# Editing a nanobody against a bacterial DUF3717 protein

The target is a bacterial DUF3717 domain-containing protein: MAATITREQITAALERCCNANPASGPGHKLHPDASRMADLFGVMLRHGRHAVELAAVEPDIQEAINRWAAD

The starting nanobody, numbered sequentially rather than by an antibody scheme: QVQLQESGGGLVQTGGSLRLSCKASGRTFNVNYMAWSRQAPGKQREFVASIISDDDQSYYSGSVKGRFTVSRDNAKETVYLQMNDLKPEDSAVYYCAAWLVVDDDGSSDQRVYWGRGTQVTVSS

Predicted starting complex, target first:
Amino acid sequence: MAATITREQITAALERCCNANPASGPGHKLHPDASRMADLFGVMLRHGRHAVELAAVEPDIQEAINRWAAD
Amino acid sequence: QVQLQESGGGLVQTGGSLRLSCKASGRTFNVNYMAWSRQAPGKQREFVASIISDDDQSYYSGSVKGRFTVSRDNAKETVYLQMNDLKPEDSAVYYCAAWLVVDDDGSSDQRVYWGRGTQVTVSS
Repeated sequence: MAATITREQITAALERCCNANPASGPGHKLHPDASRMADLFGVMLRHGRHAVELAAVEPDIQEAINRWAAD
Repeated sequence: QVQLQESGGGLVQTGGSLRLSCKASGRTFNVNYMAWSRQAPGKQREFVASIISDDDQSYYSGSVKGRFTVSRDNAKETVYLQMNDLKPEDSAVYYCAAWLVVDDDGSSDQRVYWGRGTQVTVSS
């Protein structure tokens, strides 16, 4: 797909996952795919990055993004 | 624990406006992302709008873009959803969400908190 992933793309995937799988337990824990994507999102926020190279992203995070990406 | 309180819902006629509020309280210092979602009867919950705390960048679903505006107050405790040109298909329970997604050391123990929702009903 794209050579980079933007903050907009990752937030869209996160929102799809979270709306399909609303957290409701006492821990308020994210779905495992959402947690993987949130890890990347958090790093991007901490370092002020609006995009990252997709190939540099951990494979399990790439897989989570692909599962929840819009067609 | 983060607690969210939505308010501002109600009955309005087509073409009208409402302003929803979502006040966050509790241990909110790691909340970097707040969003609005909605659920109409018999439908899946869907994303509406969101705002990121570091630069107030906002995102909108296609169905509301140009009509709805998300914003934050100066204290970052309250997020608003200004809804203009309301249509019957906007009728739903509107939920506020707050995400704890940024950690100092990259922990993967992120959480999401949902409010109880506020009903918006748009009559024809």

Every structure and binding outcome here is computed, not measured.

## CDR2 and the far end of CDR3

The first variant, I52V with V112R, is predicted to bind the target far more tightly than the starting design. The smaller V52 trades contact with target R7 and F41 for target L45. R112 keeps valine's backbone hydrogen bond to target H28 and its contact with L30, while reaching target C18 and forming a salt bridge with E15. Nearby, binder W99 shifts from target C18 onto A38 and F41, and binder D54 loses its salt bridge to target R7. The new charge pair plausibly helps, though neither edit is tested alone. Both carry forward into the reference, the best design so far.

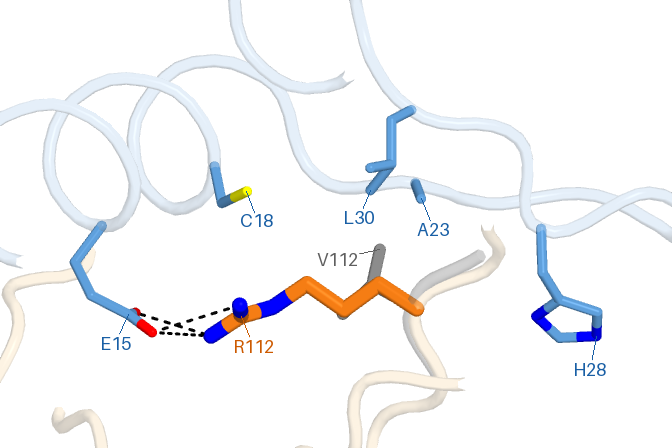
V112R beside target E15, C18, H28 and L30, with the old side chain gray, the new one orange and target residues blue. The close-ups each come from a single predicted structure, whose polar contacts are dashed; a bond that most other predictions lack is treated as absent in the text.

The computed binding call for D55L with R112W is a large loss. In the reference, binder D55 pairs with target R7, and binder R112 with target E15. Hydrophobic replacements can make neither salt bridge, which may explain the result, but the variant has no reliable pose to inspect. Neither edit is kept.

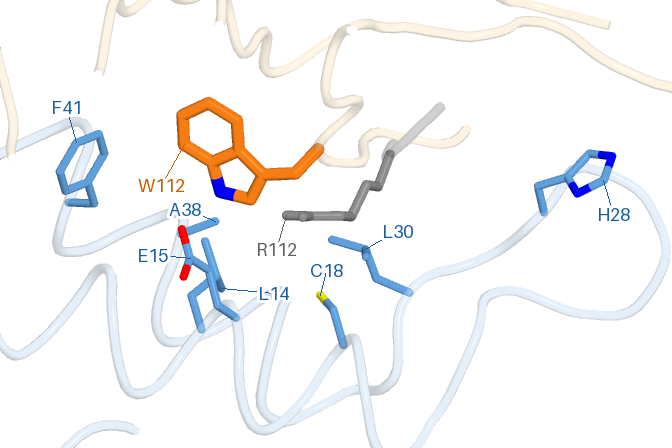
R112W among target E15, C18, H28, L30 and F41.

Against the reference, R111F with R112A is predicted to make a far poorer binder. Binder R111 lies against target G27 and H28 and donates a hydrogen bond to the G27 backbone, which a phenylalanine side chain cannot do. Alanine has neither the charge nor the reach to pair with target E15. Either loss could matter, and the variant's placement is uncertain.

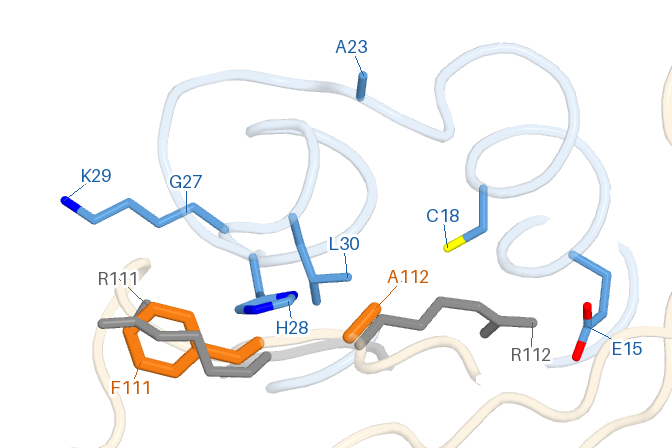
R111F and R112A near target E15, G27, H28 and L30.

For the variant combining W99R and R112E, modelled binding deteriorates sharply. No trustworthy pose emerges, but the reference suggests possible causes. W99R replaces an aromatic ring with a charge against nonpolar target A38 and F41, while R112E would turn attraction to target E15 into repulsion. The reference stands.

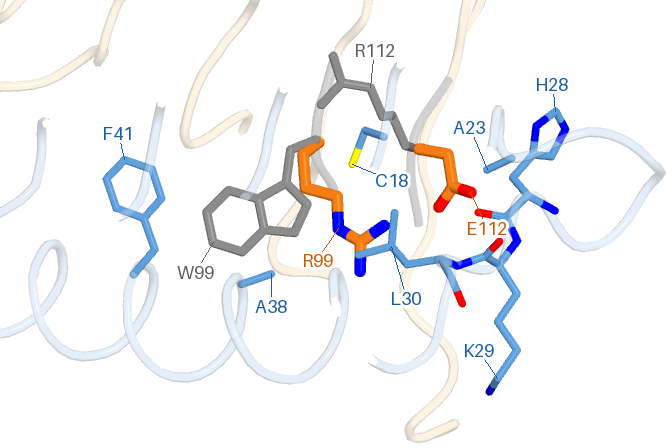
W99R and R112E laid onto the reference pose, near target C18, L30, A38 and F41.

## Around target R7, S35 and F41

As a result of Q57E, predicted affinity is neither clearly gained nor lost. Binder Q57 only grazes target H50, whereas glutamate hydrogen-bonds to it and forms a salt bridge with target R7. The cost of pulling a charged group out of water may offset these contacts. The edit is not carried forward.

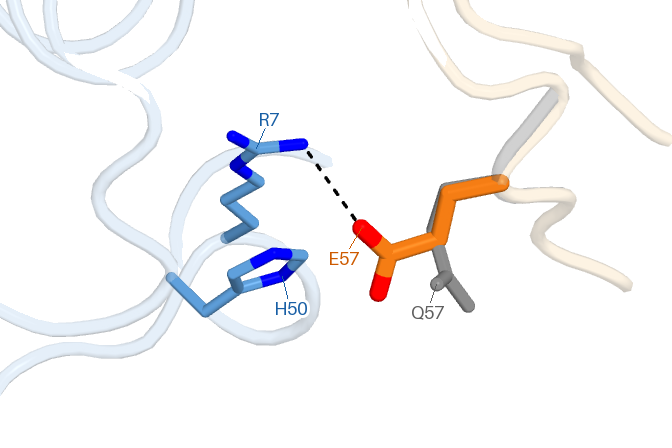
Q57E with target R7 and H50.

Introducing D55Q with S108L is expected to lower binding greatly. Glutamine removes the charge that pairs with target R7. Binder S108 hydrogen-bonds to target S35 through backbone, so leucine need not break that bond, although its bulk could disturb the loop. Without a dependable pose, both explanations remain guesses.

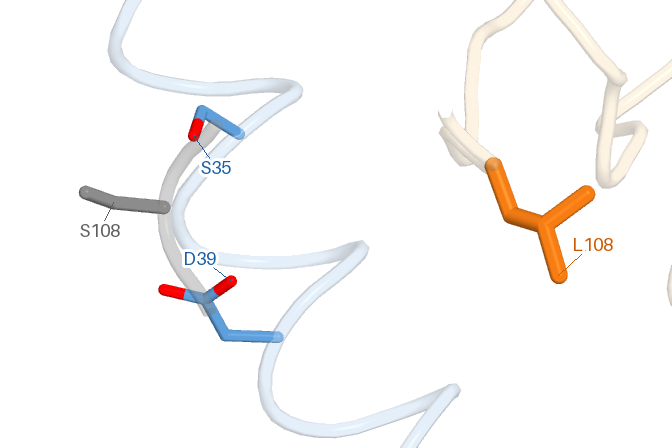
S108L laid onto the reference pose, beside target S35 and D39.

Y33S with R111L probably leaves the nanobody binding far less tightly, by prediction. Binder Y33 rests against target T11, E15 and F41 and hydrogen-bonds to E15, a span that serine is likely too small to cover. Leucine at 111 cannot supply arginine's hydrogen bond to target G27. The complex is too uncertain to show what replaces these contacts.

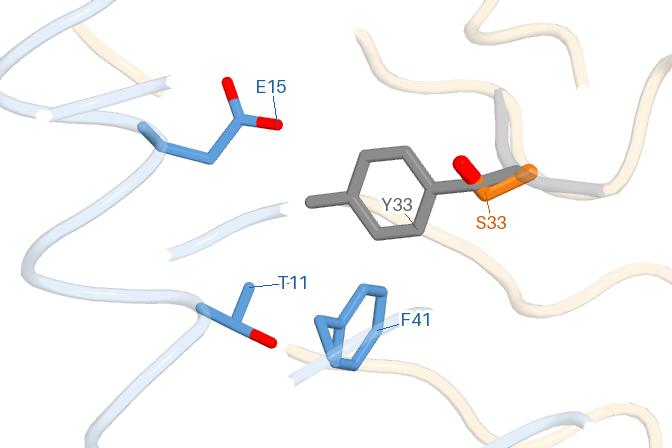
Y33S laid onto the reference pose, with target T11, E15 and F41.

The predicted call for V101E is a large loss of binding. Contacts do not explain it, since binder V101 makes no consistent contact in the reference and the variant cannot be placed reliably. Perhaps valine supports the shape of CDR3, or a charge is poorly tolerated there.

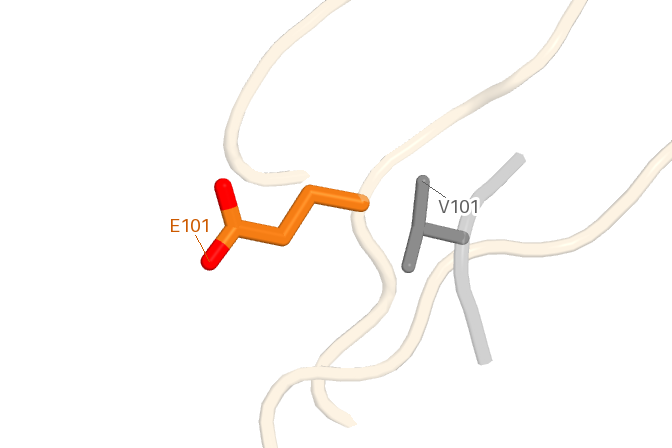
V101E laid onto the reference pose, with no target residue close enough to draw.

## CDR3 beside target L30

Compared with the reference, D109Y with R112M is predicted to give a much poorer binder. Binder D109 only brushes target K29, so it has little direct contact to lose. Methionine could mimic arginine's packing against target C18 and L30, but not its salt bridge to target E15. That makes R112M the likelier culprit, though paired edits and an unresolved pose leave the question open.

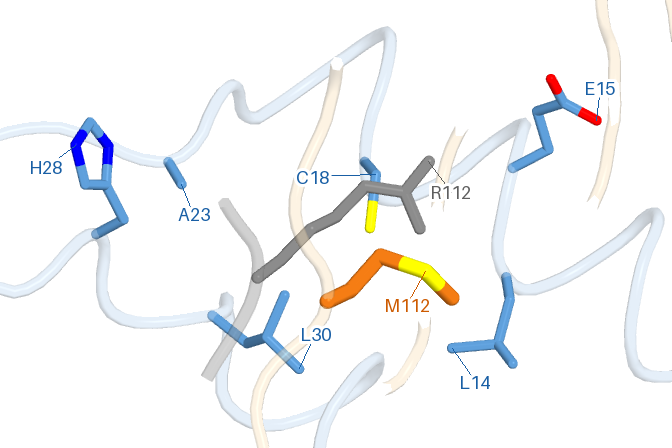
R112M near target E15, C18, H28 and L30.

For the Q110H variant, predicted binding improves. Glutamine touches target A38 and hydrogen-bonds to target D39. Histidine keeps both interactions, packs against target L30 and D39, and adds a hydrogen bond to the D39 backbone. Its polar ring seems to suit this mixed patch, offering a flat surface for packing along with nitrogens for hydrogen bonding. Q110H joins I52V and V112R in the reference.

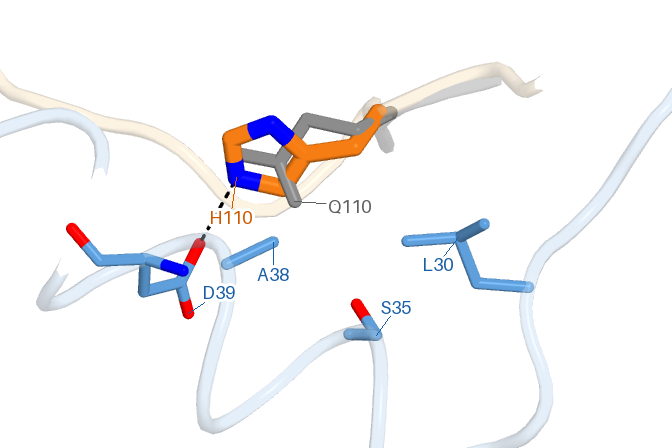
Q110H among target L30, S35, A38 and D39.

## The target helix around T11

As a result of Y59R, a great deal of predicted affinity is lost. Tyrosine lies across target R7, E8 and T11, while arginine contacts target E8, T11 and A12 and hydrogen-bonds to T11. Salt bridges appear elsewhere, but packing is lost between binder V52 and target L45, binder H110 and target L30, and binder R111 and target H28. The added polar contacts apparently cannot make up for the missing ring and the altered fit, so Y59 stays.

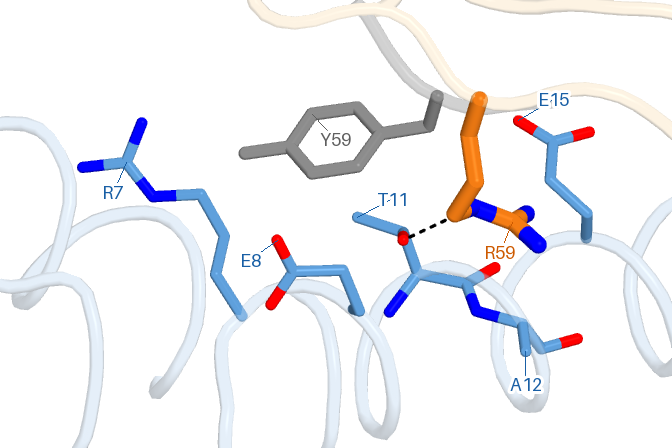
Y59R alongside target R7, E8, T11 and A12.

Introducing N32L with Y33N lowers computed binding steeply. Neither asparagine nor leucine at binder position 32 holds a steady contact. At 33, asparagine loses tyrosine's packing against target T11, E15 and F41, along with the hydrogen bond to E15. This points to the tyrosine, although an effect of N32L cannot be excluded.

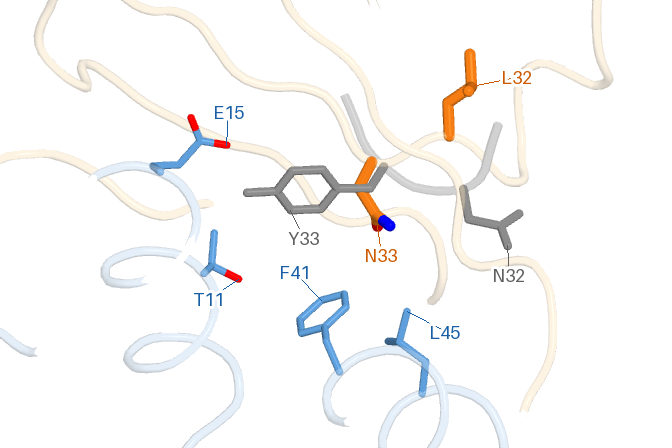
N32L and Y33N near target T11, E15, F41 and L45.

## Along CDR3, from target R46 to H28

D104G probably leaves the nanobody binding about as tightly, according to the prediction. Aspartate lies against target R46 and forms a salt bridge with it, while glycine makes no lasting contact. That bridge may contribute little overall, or glycine's flexibility may compensate. The reference keeps D104.

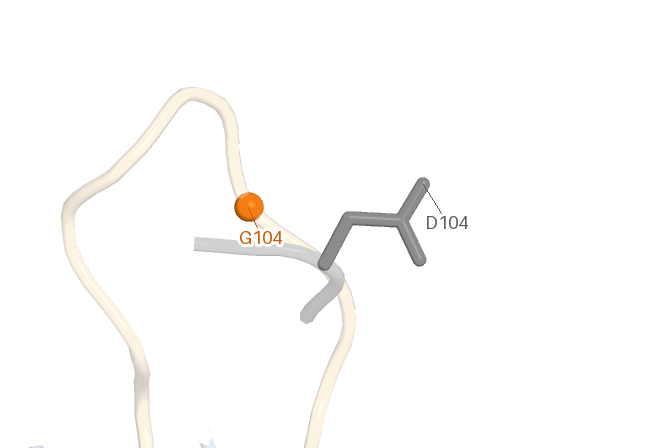
D104G with the old binder laid onto the new pose, and no target residue close enough to draw.

The modelled binding call for R112Y is a loss. Tyrosine preserves the packing against target C18 and L30 and the backbone bond to target H28, but meets target E15 with a hydrogen bond in place of a salt bridge. Because this edit comes alone, it is the clearest evidence that positive charge helps at binder position 112. Arginine stays.

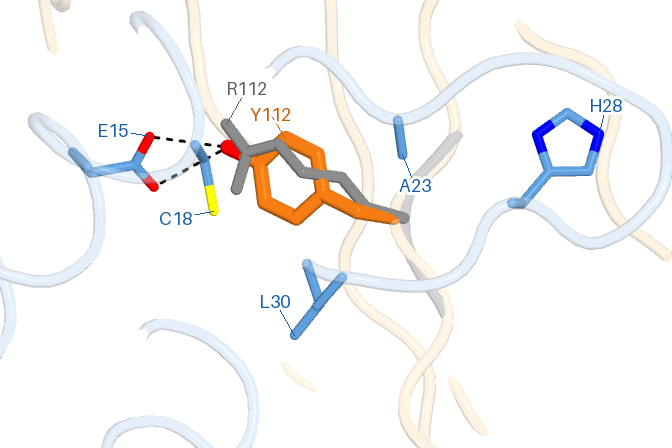
R112Y with target E15, C18, H28 and L30.

Against the reference, D109E with R111Y is predicted to leave binding essentially unchanged. Binder D109 has no steady partner, but the longer glutamate forms a salt bridge with target K29. Y111 gives up the hydrogen bond to target G27 while lying against G27, H28 and K29, and binder H110 gains a backbone hydrogen bond to target L30. These changes may cancel out, and the edits are not adopted.

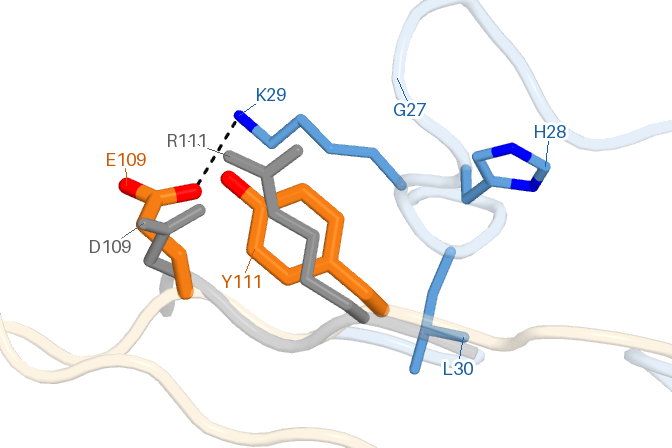
D109E and R111Y beside target G27, H28, K29 and L30.

For the variant pairing R112V with Y113K, predicted binding deteriorates greatly. Returning to valine removes the charge that meets target E15, and lysine replaces the aromatic ring resting on target H28. No reliable pose emerges, and the effects of the two edits cannot be separated.

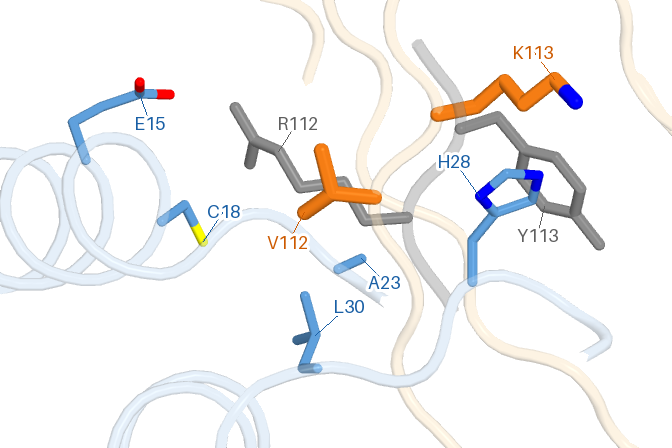
R112V and Y113K near target E15, C18, H28 and L30.

## The whole interface

The best design carries I52V, V112R and Q110H. It is predicted to bind far better than the starting nanobody, with moderate confidence in the modelled interface.

Its sequence: QVQLQESGGGLVQTGGSLRLSCKASGRTFNVNYMAWSRQAPGKQREFVASIVSDDDQSYYSGSVKGRFTVSRDNAKETVYLQMNDLKPEDSAVYYCAAWLVVDDDGSSDHRRYWGRGTQVTVSS

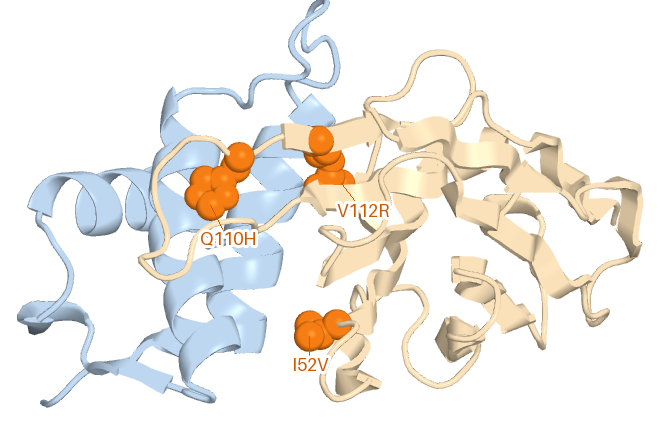
The final complex, with the target pale blue, the binder pale orange and the side chains from I52V, Q110H and V112R as orange spheres.

The predictions favor a binder that surrounds target E15, with tyrosine at binder position 33 and arginine at 112, where a long, positive side chain can also lie against target C18 and L30. At binder position 110, they favor histidine's polar ring against target A38 and D39. Tyrosine is preferred to arginine at 59, along the target helix bearing R7 and T11. Evidence from paired edits more tentatively supports keeping the binder's small hydrophobic V52, acidic D55, and aromatic W99 and Y113.

There appears to be more freedom at binder positions 57 and 104, and at 109 and 111 when edited together, where gaining or losing a salt bridge barely moves predicted binding. The changes to avoid are removing the positive charge at 112, replacing the contacting aromatic rings with small or charged side chains, and placing glutamate at 101.